Minibinder variants against a Maribacter phage integrase SAM-like domain-containing protein

The target was a phage integrase SAM-like domain-containing protein from Maribacter, possibly a single domain of it.

Target sequence: MFAKYLGKEEKKQEYVISYFEKFLSKQSKLIGKDLKLSTWKKSEYVCSDLRAFIESSYREKDYPFDKLNQSFLDDFEYFLKTEKNQKQVTINKAIQRFRKPINLSSIKT

Starting binder sequence: SRRARLAKFEDMIEFLDDLLQEAQAAIASGDLNGITDPDFDIDDNLDFAQQQLDDLRRAIRRETDPELRRFAREAWREGRAALDEIEAALA

Structure prediction before any mutation:
Amino acid sequence: MFAKYLGKEEKKQEYVISYFEKFLSKQSKLIGKDLKLSTWKKSEYVCSDLRAFIESSYREKDYPFDKLNQSFLDDFEYFLKTEKNQKQVTINKAIQRFRKPINLSSIKT
Amino acid sequence: SRRARLAKFEDMIEFLDDLLQEAQAAIASGDLNGITDPDFDIDDNLDFAQQQLDDLRRAIRRETDPELRRFAREAWREGRAALDEIEAALA
Repeated sequence: MFAKYLGKEEKKQEYVISYFEKFLSKQSKLIGKDLKLSTWKKSEYVCSDLRAFIESSYREKDYPFDKLNQSFLDDFEYFLKTEKNQKQVTINKAIQRFRKPINLSSIKT
Repeated sequence: SRRARLAKFEDMIEFLDDLLQEAQAAIASGDLNGITDPDFDIDDNLDFAQQQLDDLRRAIRRETDPELRRFAREAWREGRAALDEIEAALA
């Protein structure tokens, strides 16, 4: 009988900001090698904007990974446009920088 | 502390300088709104530079040490002038 490798999934509650900060910490070791400081800092600013958005919209310091959806991204985009006065190209880049460490391409509403 | 505030000014100025240098290089090469560096976009870069100037100005207003204020203000003026030139060249 097989059962030697059951698809055991470790259920950890992952949080958006905590995860993004770990990604930034790992990426910081590549600065000056494969990664420009300015590129890293732009991602760091996206993390800061996410924290502000989460606090403003949910009164929380972080947000559960399992609850991410398109509505969350749409609301973040609206926050960047209205509260941060970012241009659409900058907002599009912020979303790309947010998606990169978390692989959000599979998230559906 | 004064040392921590100086370090923060230096970090803000370094990022601003990097952003301006990247924009200047993009103009000189005439090319590359994300073609060779997918993370780079000139308008996004200029928005970050403007944001850094605004943040630096706010930090300068709060700074009570006249030597730190003068240091940061000189960097702000240089950065403002450089950004103005870049924006004019792209208009």

Binding was never measured; every structure and outcome here came from computational prediction.

1. The first variant changed binder Asp18 to Leu and Asp44 to Tyr. Asp18, in helix 1, had grazed target Leu37 and Ser38, while Asp44, in helix 2, lay against target Lys93 and formed a salt bridge with Arg97. The variant came out behind in the prediction and was dropped. Leu18 packed against target Leu37 and Lys41, and Tyr44 met target Lys42, Thr90 and Lys93 and hydrogen-bonded to Arg97. Binder Glu14 and Phe15 lost packing contacts, which may have outweighed these gains.

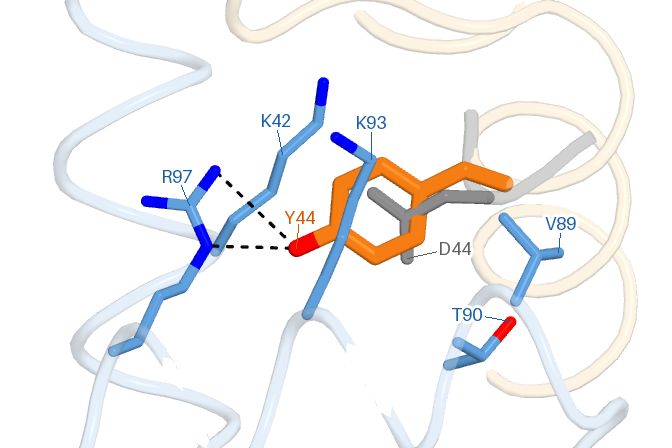
Asp44 to Tyr near target Lys42, Thr90, Lys93 and Arg97, with the old side chain gray, the new one orange and target residues blue. Throughout, dashed lines are the polar contacts of just the one model drawn; the text counts only contacts that most of the models share.

2. Binder Glu10 to Ile was paired with Pro38 to Asp. Glu10, in helix 1, had no lasting target contact, and Pro38, in the loop, made a backbone hydrogen bond to target Lys93. The result was about level by the score, so the starting design stayed. Ile10 likewise did not engage the target, and Asp38 kept the backbone bond, which needs no particular side chain.

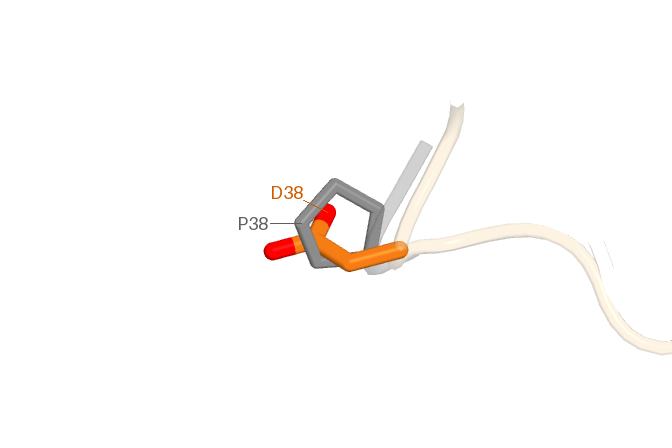
Pro38 to Asp, with no target residue near enough to draw.

3. Next came binder Leu19 to Asn in helix 1 and Phe40 to Met in the loop. Both old residues had brushed target Lys42, and Phe40 also Lys93. The pair was expected to hurt greatly, and the binder could not be placed reliably. Such light contacts do not explain the loss; one or both hydrophobic residues may have supported the binder's own fold.

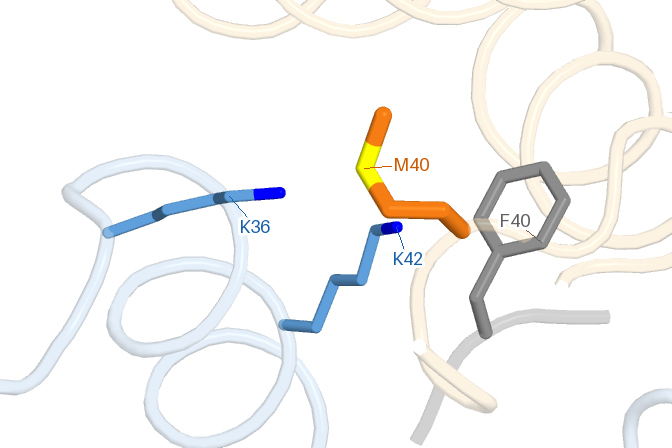
Phe40 to Met beside target Lys36 and Lys42.

4. This variant combined binder Asp39 to Leu with Asn45 to Thr. From the loop, Asp39 had rested on target Thr39 and held Arg97 by a salt bridge and a backbone hydrogen bond; Asn45, in helix 2, only skimmed target Lys42. It was far inferior by the score, with no dependable binding mode. Leucine cannot pair with arginine's charge, a plausible cause, though the two changes were not separated.

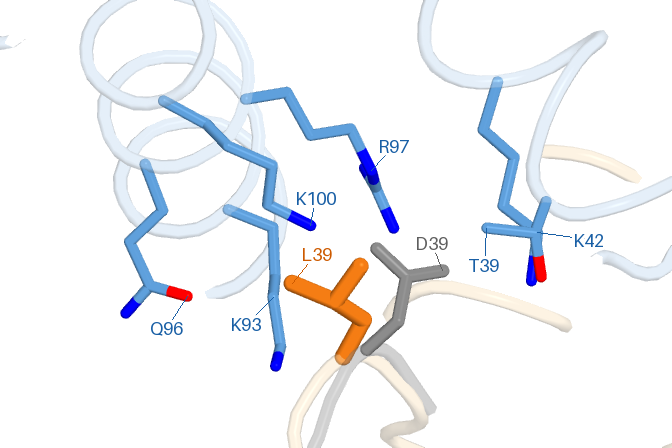
Asp39 to Leu, overlaid on the earlier design's pose, among target Thr39, Lys42, Lys93 and Arg97.

5. Binder Ile35 to Pro was tried with Phe48 to Leu. Ile35, in the loop, had no persistent target contact, while Phe48, in helix 2, sat against target Lys42 and Tyr45. The variant came out far ahead in the prediction and became the working design. Leu48 kept both contacts and added target Thr90. In helix 1, binder Phe15 reached target Lys42, and binder Glu14 and Asp18 replaced Asp11 as salt-bridge partners of target Lys41. The smaller leucine may have let the helices seat better, and proline may have stiffened the loop.

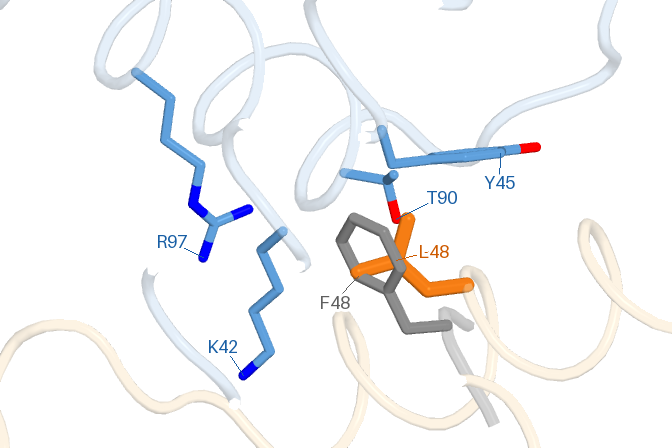
Phe48 to Leu with target Lys42, Tyr45, Thr90 and Arg97.

6. Two neighbors in the binder loop were changed, Asp39 to Glu and Phe40 to His. Asp39 had hydrogen-bonded to target Thr39, Lys93 and Arg97 and paired with the arginine's charge; Phe40 lightly touched target Lys42. The variant fell far behind in the prediction, and its placement was uncertain. Keeping the negative charge was not enough: glutamate may have been too long, or histidine too polar.

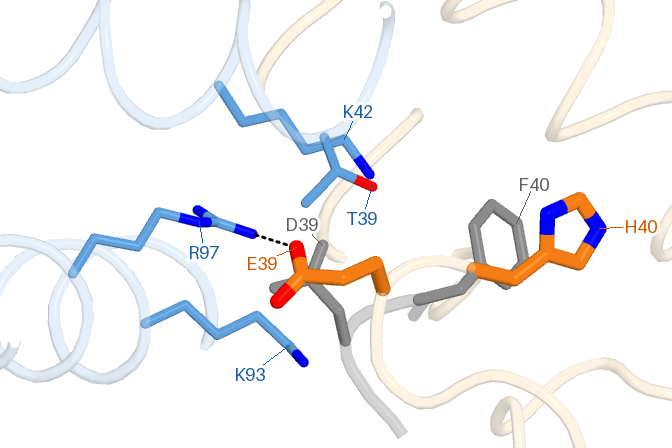
Asp39 to Glu and Phe40 to His near target Thr39, Lys42, Lys93 and Arg97.

7. The same binder positions, one bonded to target Arg97 and the other grazing target Lys42, were changed as Asp39 to Asn and Phe40 to Glu. This was expected to hurt badly, and no trustworthy complex emerged. Moving the acid along by one residue apparently could not replace an aspartate followed by a hydrophobic ring.

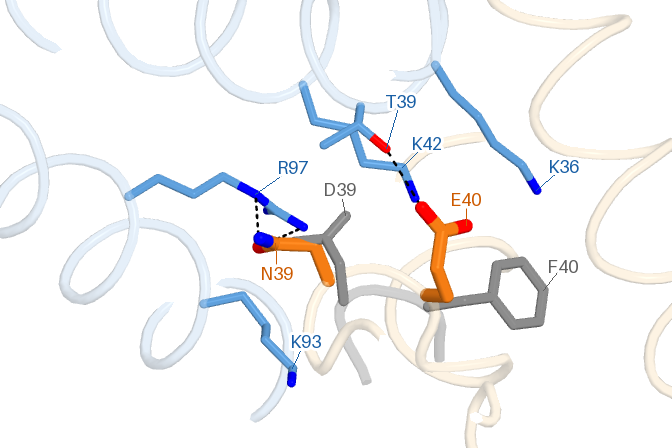
Asp39 to Asn and Phe40 to Glu near target Lys36, Thr39, Lys42 and Arg97.

8. Binder Asp18 to Ile was combined with Asp55 to Tyr. Asp18 had formed a salt bridge with target Lys41, and Asp55, in helix 2, formed one with target Lys84 and hydrogen-bonded to Tyr45. The variant was much inferior by the score. The binder docked differently, with Ile18 on target Val89 and Tyr55 on target Gln96 and Arg99. The lost charge pairs may have helped set its orientation.

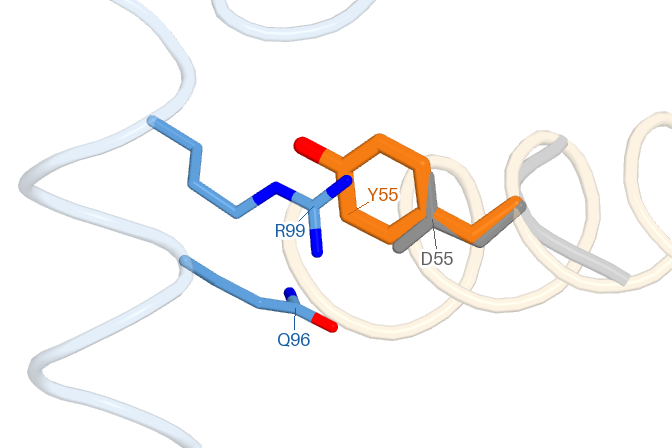
Asp55 to Tyr with target Gln96 and Arg99, the old binder overlaid on the variant's pose.

9. Binder Asp39 to Asn was then paired with Phe40 to Ile, replacing the acid that engaged target Thr39, Lys93 and Arg97 and the ring beside target Lys42. The prediction put this far behind the working design. Asn39 hydrogen-bonded to target Thr39 and Arg97 but could form no salt bridge, and binder Glu22 lost its bridge to target Lys36. Neutral hydrogen bonds seemed a poor substitute for charge here, although Ile40 may have contributed.

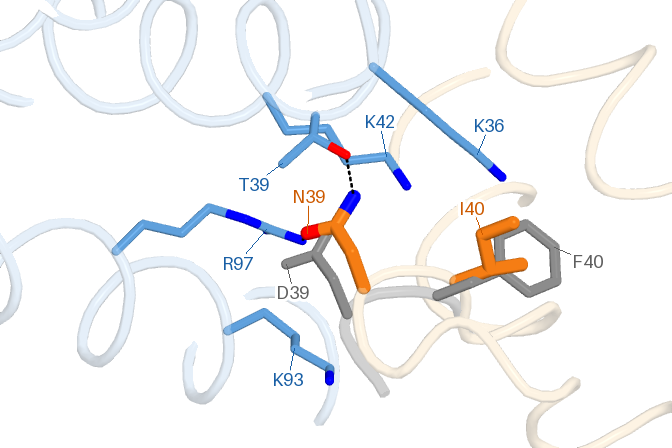
Asp39 to Asn and Phe40 to Ile beside target Thr39, Lys42, Lys93 and Arg97.

10. This variant changed binder Asp39 to Gly and Leu48 to Phe. Asp39 had paired with target Arg97, and Leu48 had nestled among target Lys42, Tyr45 and Thr90. The changes were expected to hurt severely. Gly39 only brushed target Thr39 and Lys42, Phe48 lacked the contact with target Thr90, and binder Asp18 and Glu22 lost their salt bridges. Binder Asp11 again paired with target Lys41, as at the start, suggesting that position 48 influenced how helix 1 sat.

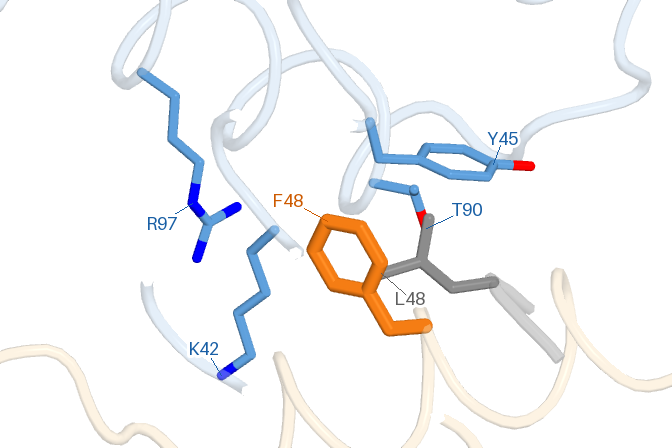
Leu48 to Phe with target Lys42, Tyr45, Thr90 and Arg97.

11. Binder Leu19 to Gln came with Leu48 to Gln. Leu19 had made slight contact with target Lys42, whereas Leu48 packed against target Lys42, Tyr45 and Thr90. By the score the variant was far inferior, and it had no reliable docking position. Polar amides probably suited neither the target's tyrosine ring and lysine stem nor the binder's own packing.

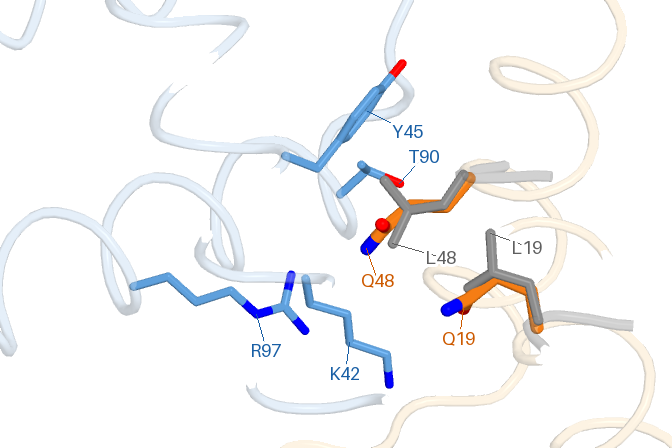
Leu48 to Gln and Leu19 to Gln with target Lys42, Tyr45 and Thr90.

12. Helix 2 of the binder received Asp44 to Ile and Gln51 to Tyr. Asp44 had contacted target Lys93 and Arg97; Gln51 lay on target Tyr45 and Gln86 and hydrogen-bonded to the backbone of Lys84. The pair came out far behind in the prediction. Ile44 packed against target Val89, Thr90 and Lys93 but gave up Arg97, while Tyr51 contacted target Tyr45 and Lys84. The binder loop also lost two backbone bonds to target Lys93, so the added packing perhaps could not repay the missing polar links.

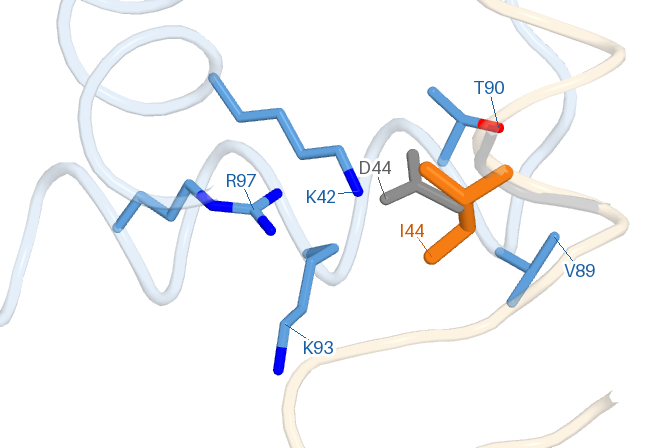
Asp44 to Ile among target Val89, Thr90, Lys93 and Arg97.

13. In the binder loop, Pro38 to Asp was joined by Phe40 to Tyr. The backbone of Pro38 had bonded to target Lys93, and Phe40 had grazed target Lys42. The variant was inferior by the score. Tyr40 remained peripheral, but binder positions 38 and 39 lost their backbone bonds to target Lys93, and binder Glu22 and Asp37 their bridges to target Lys36. Asp38 had been tolerated in variant 2, which points tentatively to the tyrosine, though the background differed.

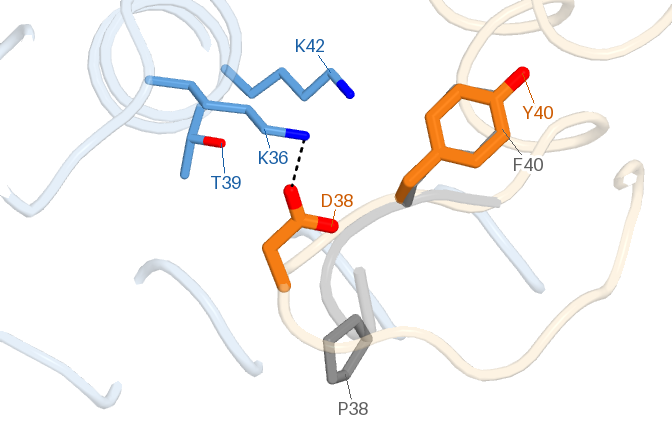
Pro38 to Asp and Phe40 to Tyr near target Lys36, Thr39 and Lys42.

14. Binder Phe15 to Met was tested with Asp47 to Glu. Phe15, in helix 1, had covered target Lys41, Lys42 and Tyr45; Asp47, in helix 2, hydrogen-bonded to target Thr90 and the backbone of Lys87. These changes were expected to hurt substantially. Met15 kept the same partners, while Glu47 still touched both of its own but made neither hydrogen bond. The extra methylene may have misplaced the carboxylate, although losing the aromatic ring could also have mattered.

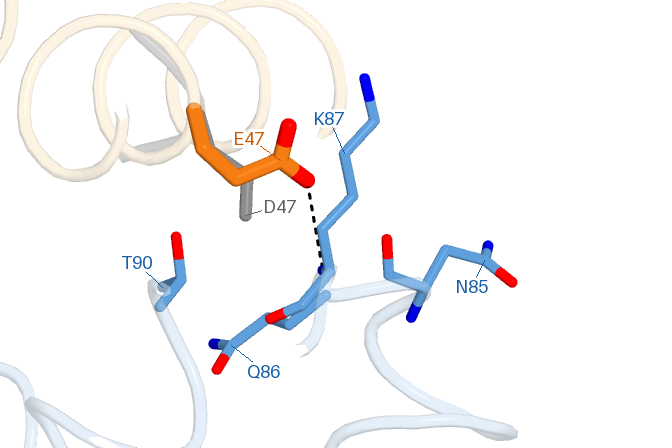
Asp47 to Glu beside target Asn85, Gln86, Lys87 and Thr90.

15. Binder Asp18 to Leu and Asp44 to Tyr were applied to the working design. Asp18 had paired with target Lys41, and Asp44 had leaned on target Lys93 and paired with Arg97. The variant was superior by the score and was carried forward. Leu18 lay across target Leu37, Ser38 and Lys41. Tyr44 spanned target Lys42, Val89, Thr90, Lys93 and Arg97 and, unlike isoleucine, hydrogen-bonded to the arginine. The same changes had come out behind in variant 1, so their value depended on Pro35, Leu48 or both. Perhaps the smaller residue at 48, one helical turn away, let the tyrosine fit without disturbing binder Phe15.

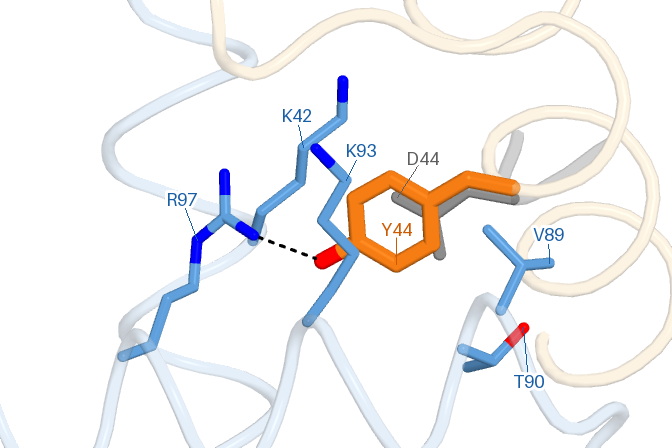
Asp44 to Tyr with target Lys42, Val89, Thr90, Lys93 and Arg97.

16. Binder Tyr44 to Asp was combined with Gln52 to Tyr. Tyr44 had filled the patch around target Thr90 and Lys93, while Gln52, in helix 2, just reached target Tyr45. The variant finished far behind in the prediction. Asp44 regained its bridge to target Arg97 but lost most of the ring's packing, and Tyr52 settled against target Tyr45. In this background, broad coverage at 44 appeared more valuable than the charge pair, unless Tyr52 carried a cost of its own.

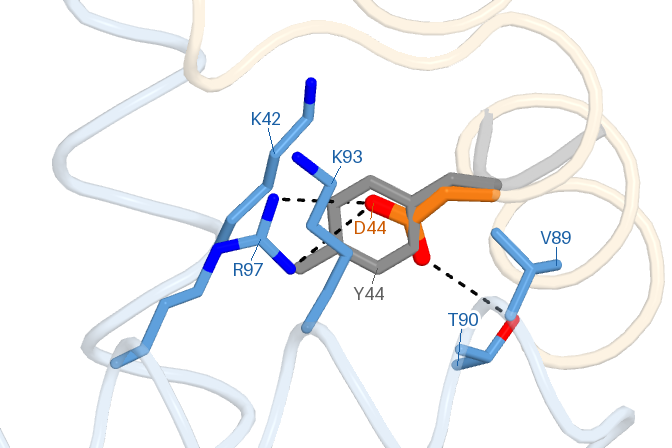
Tyr44 to Asp with target Lys42, Val89, Thr90, Lys93 and Arg97.

17. This variant changed binder Glu22 to Trp and Asp41 to Ala. Glu22, in helix 1, had bridged target Lys36 and Lys42 and hydrogen-bonded to Ser38; Asp41, in the loop, skimmed target Val89 and Lys93. It was greatly inferior by the score. Neither new residue held a target contact, and binder Leu18, Asp39 and Tyr44 each lost some packing. Removing the acid between two lysines was the likeliest cause.

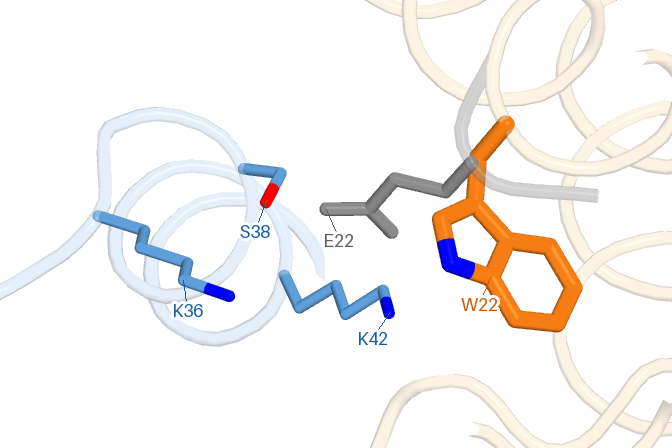
Glu22 to Trp near target Lys36, Ser38 and Lys42.

18. Binder Glu22 to Pro was paired with Asp41 to Glu, altering the partner of target Lys36, Ser38 and Lys42 and the loop acid near target Val89 and Lys93. The pair was expected to hurt and was not kept. Pro22 made no lasting contact, Glu41 only brushed target Lys93, and binder Tyr44 stopped packing against target Arg97. The lost Glu22 bonds again offered an explanation; keeping an acid at 41 may have made the drop smaller than in variant 17.

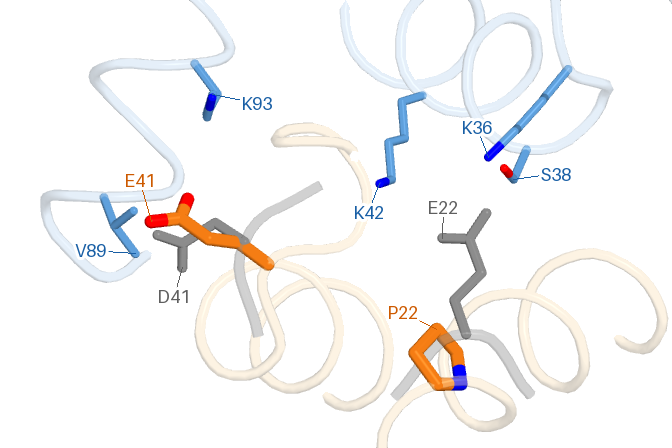
Glu22 to Pro and Asp41 to Glu with target Lys36, Ser38, Lys42, Val89 and Lys93.

The best design overall was variant 15, far ahead of the start in the prediction and with a confidently modelled interface. It carried Asp18 to Leu, Ile35 to Pro, Asp44 to Tyr and Phe48 to Leu.

Final binder sequence: SRRARLAKFEDMIEFLDLLLQEAQAAIASGDLNGPTDPDFDIDYNLDLAQQQLDDLRRAIRRETDPELRRFAREAWREGRAALDEIEAALA

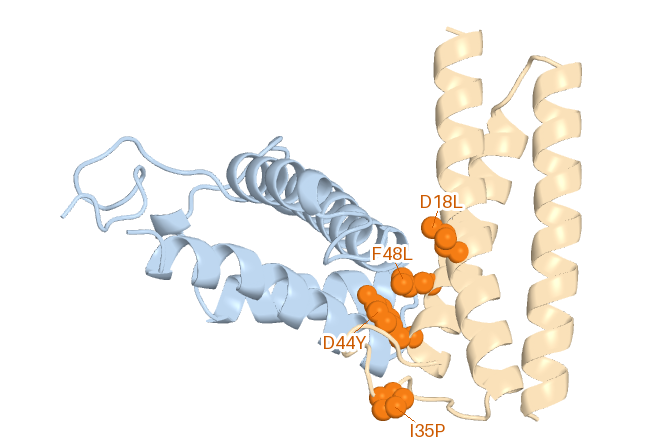
The whole final complex, with the target pale blue, the binder pale orange and side chains that differ from the start as orange spheres.

Against this lysine-rich surface, the predictions favored a hydrophobic center surrounded by well-placed acids. The center comprised binder Phe15 and a compact Leu48 against target Lys42 and Tyr45. Once Pro35 and Leu48 were present, it could extend to Leu18 on target Leu37 together with Tyr44, which both packed broadly and hydrogen-bonded to target Arg97. Around it, the favored designs kept binder Glu22 between target Lys36 and Lys42, Asp39 on target Arg97, a short Asp47 at target Lys87 and Thr90, and Gln51 and Asp55 at target Tyr45 and Lys84.

The predictions disfavored every variant that replaced binder Asp39 or Glu22, as well as those that returned position 48 to phenylalanine or made it polar. They also disfavored all those replacing binder Leu19 or Phe40, so light target contact did not mark a position as free to change. Because the changes came in pairs, these preferences for single positions remain inferences, and a pair that scored poorly in one background could be favored after other positions had changed.